# A nanobody against the strand and loop surface of SecB

This site on SecB, a preprotein translocase subunit from Bacteroidota, mixes greasy side chains with amides, acids and exposed backbone. The chemical problem is to cover the nonpolar surface without leaving polar groups buried and unpaired.

Target sequence: MENNKNNLESGFKINNLLLLESTFSRVINVTFDNPEVVQNIDVDVNVSVNENTVVVTEEIKYNQTFNEIQEVSAIIKMVGVFEKFGDSELDLENFGNINGAAIIFPYIREHLTNLTSKAGLGLIIIPPFNFTKKEK

Starting nanobody: QVQLAESGGGLVQPGGSLRLSCSASGGGFSISAMGWYRQAPGKQRELVASINLFFGGRTNYADSVKGRFTISRDNVEKRVYLEMNNLKPEDTAVYYCNARVKEDRYWGQGTQVTVSS

A model of the two together, with the target as the first chain:
């Protein structure tokens, strides 16, 4: 007898998702539409495992610079608390670095987009990030 | 390391059209902008068009090409196109694809565009 247990998501559930830091600043006159504008996005993921609990802290830093002046700066940090259940065979630290990080990322993306939109910078949409590859 | 591959250059008569294509490999998430620059013999390299991938596809054009050239992006890949219409002899140059990663710029090898009868 087949039974659909996909809703249980065998392995993990999300117990908590919290915003830990949201900082944003811009100068009064931000440079738009200039190819010399330098933009940088840094993603940092830290995973802590205790028994069946996986705590994933994810930070995105956005910086925008023109003529060596930082015109826009944002730091957004969130934490996701995941709990293993059932007979999952997954490496908990690997789950945190890949699956946990990927689950948190869209929330940070939306938060940054919200901040930049309110700041009159238009819609800044961070592109998808591949947490399964350690490029660069 | 970002590698850029250009295509689409060639010889065309005044008033004609060409479409340049550039694809990027490497750099991935960190590529914030792509664009086209050109260099005619004896002149400095100059901006033609750029598209900002973080600003939702905002574009910037040199005044000399506004209304004639259109830069666009592939929705799926790090690829950009330059549609060049109503070409003039002064558009003759080597066209270079460019990608920005943080403070660094990466360049293609260039593709020749010649507008002549």
């Amino acid at each position: 007898m087949e039974n659909n247990k996909n809703n249980l998501e065998s392995g993990f559930k999300i117990n908590n998702l919290l915003l830990l830091e949201s900082t944003f600043s811009r100068v009064i006159n931000v440079t738009f539409d200039n190819p010399e504008v330098v933009q940088n996005i840094d993603v940092d993921v830290n995973v802590s495992v205790n028994e069946n609990t996986v705590v994933v802290t994810e930070e995105i830093k956005y910086n925008q610079t023109f003529n060596e002046i930082q015109e826009v700066s944002a730091i957004i940090k969130m934490v996701g608390v995941f709990e293993k259940f059932g007979d999952s065979e997954l490496d908990l630290e690997n789950f945190g670095n890949i699956n946990g990080a990927a689950i948190i990322f869209p929330y940070i993306r939306e938060h940054l987009t919200n901040l930049t939109s309110k700041a009159g910078l238009g819609l800044i949409i961070i592109p998808p990030f591949n947490f399964t590859k350690k490029e660069k | 390391q970002v590698q850029l591959a250009e295509s689409g250059g060639g010889l065309v008569q005044p008033g004609g059209s060409l479409r340049l294509s550039c694809s990027a490999s490497g750099g991935g998430f960190s590529i914030s902008a792509m664009g086209w620059y050109r260099q005619a013999p004896g002149k400095q390299r100059e901006l033609v068009a750029s598209i900002n991938l973080f600003f939702g596809g905002r574009t910037n054009y040199a005044d000399s090409v506004k209304g004639r050239f259109t830069i666009s992006r592939d929705n799926v890949e790090k690829r950009v196109y330059l549609e060049m219409n109503n070409l003039k002899p002064e558009d003759t140059a080597v066209y270079y694809c460019n990608a920005r990663v943080k403070e660094d710029r990466y360049w293609g090898q260039g593709t020749q565009v010649t507008v002549s009868s």

Residues are numbered sequentially along each chain, not by an antibody scheme. Every structure was computed and every binding outcome inferred from those models, with nothing measured.

At the start, binder F29 in CDR1 lay on a hydrophobic target patch including I41, V43, F105 and F129. CDR2 gathered around target Q39, while CDR3 paired with target E36 and D42. Each step altered the baseline, the best design up to that point.

## The CDR2 aromatics

F55→W ranked better and became the baseline. The phenylalanine had touched target Q39, Q64 and I124. Tryptophan kept I124, reached F32, T116 and the L121–L123 stretch, and hydrogen-bonded to Q64. Its larger ring, with an NH donor, seemed to suit a greasy recess edged by an amide.

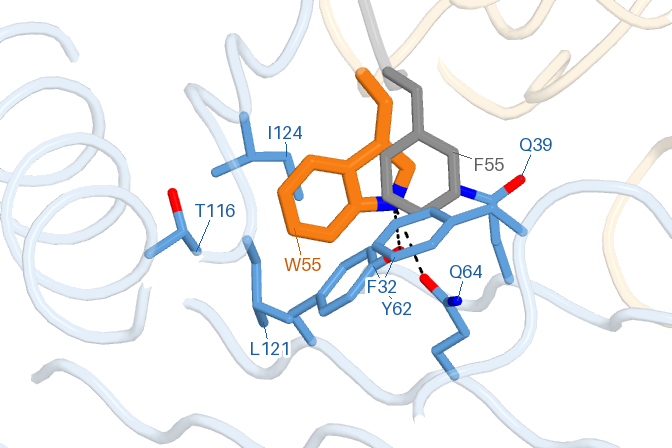
F55→W near target F32, Q64, T116 and I124, with the old side chain gray, the new one orange and target residues blue. The close-ups each come from a single predicted structure, whose polar contacts are dashed; a bond that most other predictions lack is treated as absent in the text.

With F54→V, predicted binding was far weaker. Valine kept the backbone hydrogen bond to target I125 but no longer reached I41 or P127, and binder F29 lost part of its patch. The short side chain probably left this space underfilled.

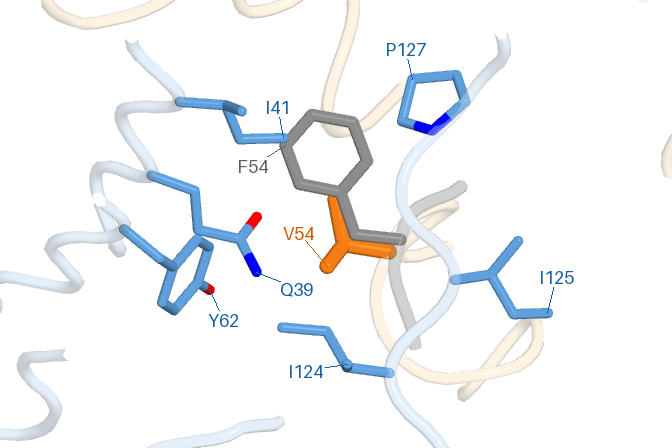
F54→V among target Q39, I41, Y62 and P127.

## CDR3 and the hydrophobic core

R100→W/K102→V ranked far worse. In CDR3, R100 had hydrogen-bonded to the backbone of target P35 and V37, and K102 had formed a salt bridge with target D42. Hydrophobic replacements may have suited this polar edge poorly, but the variant could not be placed reliably, and neither change was tested alone.

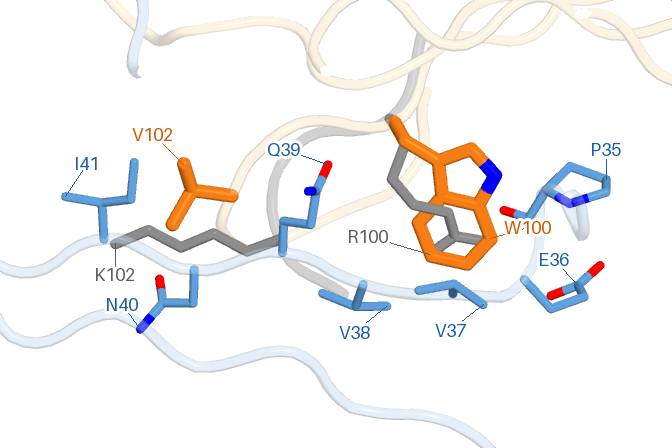
R100→W/K102→V beside the target stretch from P35 to I41.

F54→E/G56→R was predicted to bind far worse. Binder F54 had occupied a largely nonpolar space, and G56 had only grazed target L123. Burying charge there would plausibly be costly, although no dependable model of the complex emerged to show it.

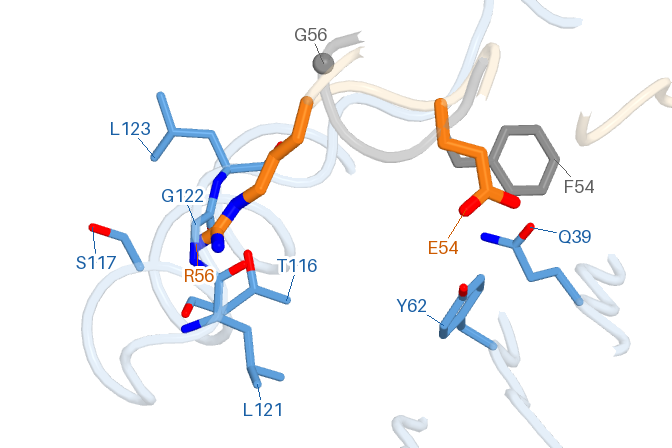
F54→E/G56→R laid onto the earlier design's pose, near target Q39, Y62 and L121–L123.

Predicted binding was also far weaker for F29→L/N52→K, whose position on the target was uncertain. The pair removed both the CDR1 ring from the hydrophobic patch and the hydrogen bond from N52 in CDR2 to target Q39. Either loss could have mattered.

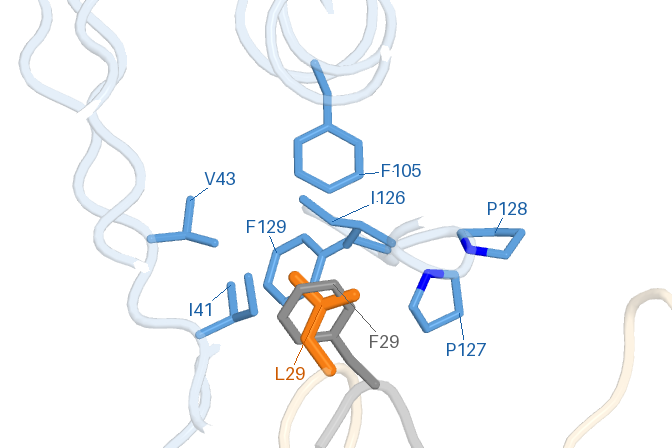
F29→L at the target patch around I41, V43, F105 and F129.

## Along CDR2

F54→I/W55→M ranked worse. Isoleucine lost target I41 and Y62, while methionine touched only Q39, giving up the tryptophan's recess and its bond to Q64. New polar contacts from binder G56 and R58 apparently did not make up for the reduced packing.

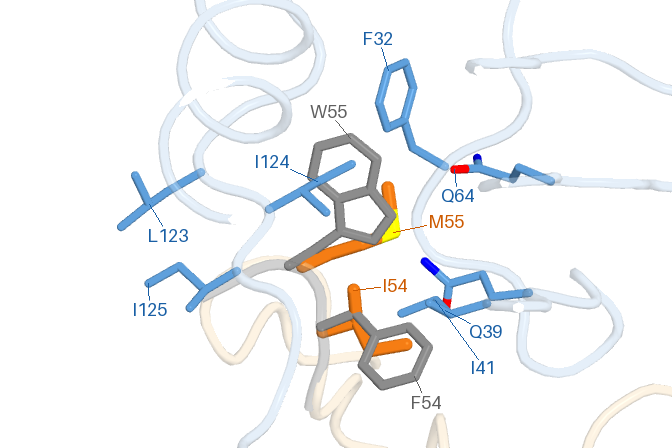
F54→I/W55→M near target F32, Q39, I41, Q64 and I124.

L53→K gave weaker predicted binding. Leucine had merely brushed target I125, whereas lysine rested against P127, and binder R100 lost its bond to target V37. Placing an unpaired charge beside nonpolar residues may have outweighed the added contact.

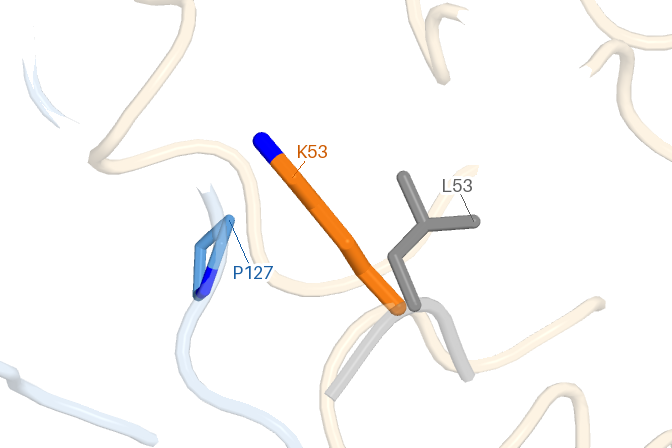
L53→K beside target P127.

L53→M/R58→S ranked far worse. Methionine made no lasting contact. Serine hydrogen-bonded to target D33 but gave up the arginine's packing on F32 and its bond to the L121 backbone. Binder W55 also lost target Q64 and T116, suggesting that the long arginine helped seat the loop, though the two changes were not separated.

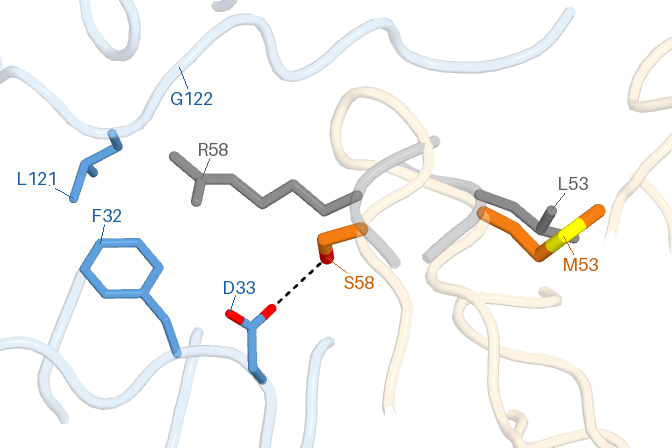
L53→M/R58→S with target F32, D33, L121 and G122.

L53→F/V101→D was predicted to bind better, and both changes entered the baseline. Position 53 still only brushed target I125, and position 101 in CDR3 had no stable contact before or after. Binder R58 gained a salt bridge to target D33 while R100 lost its bond to V37, but these shifts did not clearly explain the gain.

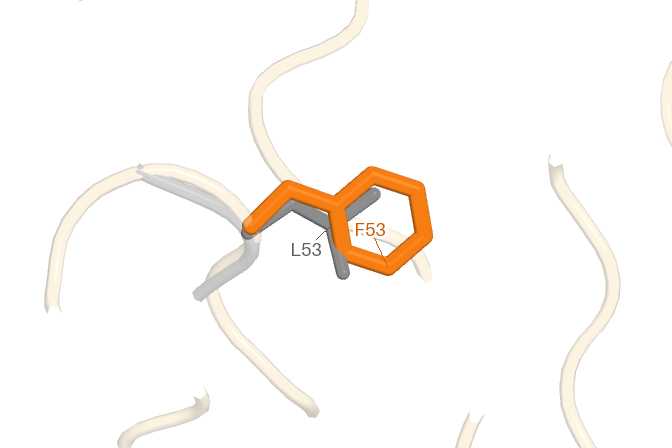
L53→F, with no target residue close enough to be drawn.

## The hydrophobic patch and the F32 recess

For F29→G/R58→Y, predicted binding was far weaker. Glycine left the CDR1 patch almost uncovered, only skimming target P127. Tyrosine still lay against target F32 but could not keep the salt bridge to D33. The missing ring at 29 was the likelier cause, though it was not isolated.

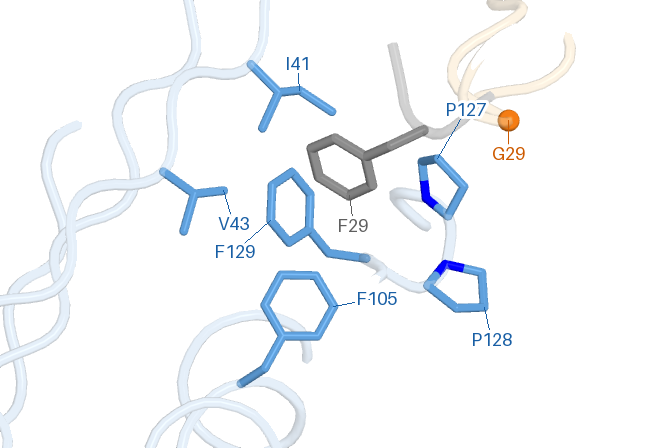
F29→G over target I41, V43, F105 and P127–F129.

The reversion W55→F ranked far worse. Phenylalanine touched target F32, Q39, Q64 and I124, but lost T116, L121–L123 and the hydrogen bond to Q64. Neighboring binder F54 also slipped off target Y62 and I124. This second direct comparison supported the importance of the indole.

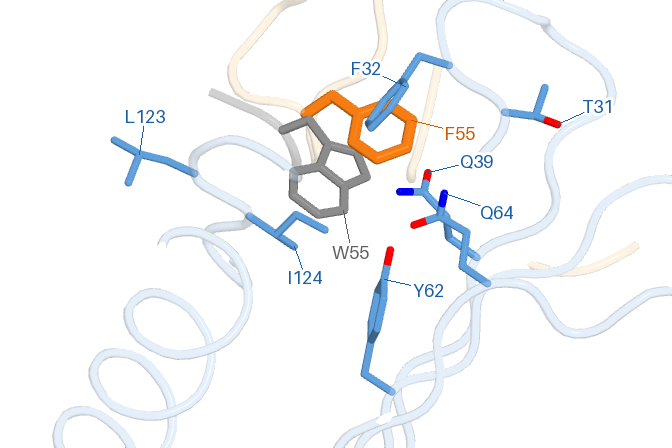
W55→F among target F32, Q39, Q64, L123 and I124.

## Polar contacts and exposed backbone

N52→E/R100→Q was predicted to bind far worse and gave no trustworthy pose. Binder N52 had bonded to target Q39, and R100 to the P35 backbone. Glutamate is longer than asparagine, is charged and lacks its donor, so it may have fitted poorly, but the paired change left that unresolved.

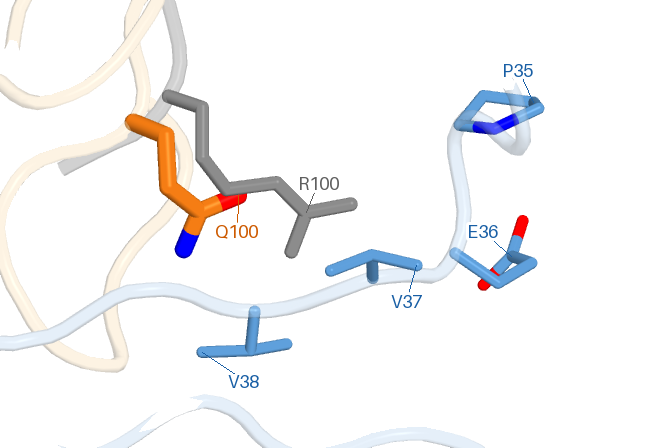
R100→Q beside target P35, E36, V37 and V38.

G56→V/R100→A ranked better, and both changes were carried forward. Where glycine had hardly met the target, valine packed against L123 and I125 and formed a backbone-to-backbone hydrogen bond with L123. Alanine gave up the bond to target P35, which binder R105 took over while losing its salt bridge to E36. Valine was the plausible source of the gain, though untested alone, and arginine at 100 was evidently dispensable in this setting.

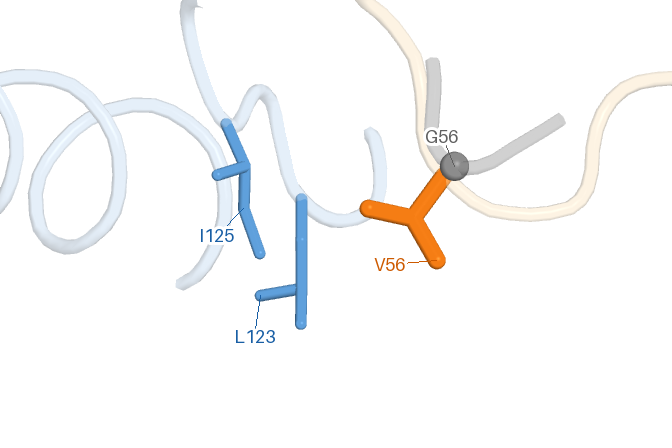
G56→V against target L123 and I125.

## Side-chain shape at 54 and 55

F54→L/W55→L made predicted binding far weaker. Leucine at 54 retained most contacts but lost target Y62. Leucine at 55 stayed in the recess without reaching target T116 or L121 or bonding to Q64. Hydrophobicity alone seemed insufficient for this pair.

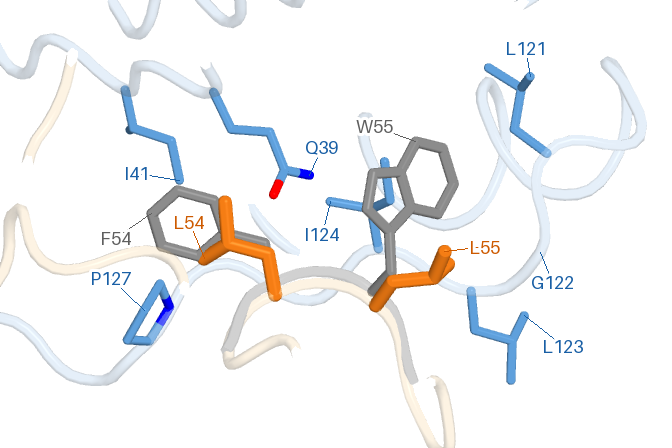
F54→L/W55→L near target Q39, I41, L121, G122, L123, I124 and P127.

F54→M ranked about the same, so the baseline kept phenylalanine. Methionine lost target Q39 and Y62, gained I124, and preserved I41, P127 and the backbone bond to I125. Binder W55 gained a hydrogen bond to target Y62. Set against the valine result, this suggested that reach mattered more than aromaticity at 54.

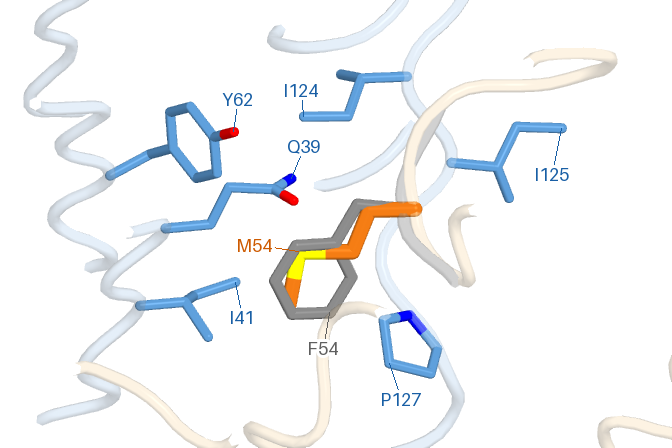
F54→M among target I41, Y62, I124, I125 and P127.

## What this target wants

The best design carried L53→F/F55→W/G56→V/R100→A/V101→D. It ranked far better than the start, with a confidently predicted interface.

Final sequence: QVQLAESGGGLVQPGGSLRLSCSASGGGFSISAMGWYRQAPGKQRELVASINFFWVGRTNYADSVKGRFTISRDNVEKRVYLEMNNLKPEDTAVYYCNAADKEDRYWGQGTQVTVSS

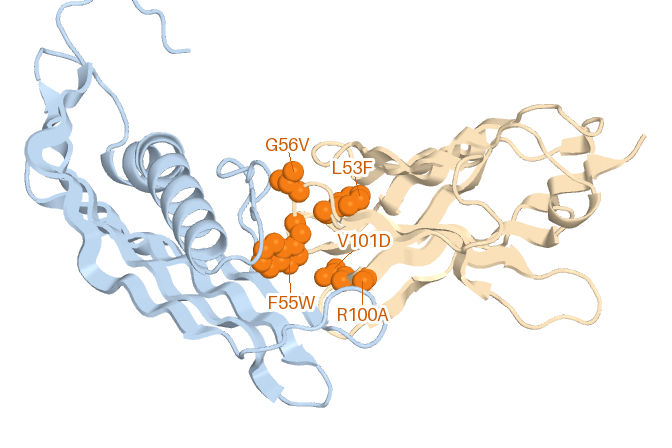
The final complex, with the target pale blue, the binder pale orange and side chains that differ from the start as orange spheres.

The predictions favor a hydrophobic core built from CDR1 and CDR2. The clearest preference is tryptophan at binder position 55, filling the recess by target F32 and bonding to Q64. Position 54 needs a side chain that reaches target I41 and P127, either phenylalanine or methionine. On evidence from paired changes only, the models also favor phenylalanine at 29 on the F105 patch and valine at 56 against target L123 and I125.

Around that core, the best model retains binder N52 for target Q39, R58 for F32 and the L121 backbone, and K102 for D42, though none was tested singly. Position 100 can be small. The predictions argue against shrinking 29 or 55, valine at 54, lysine at 53 and, less certainly, charges at 52, 54 or 56.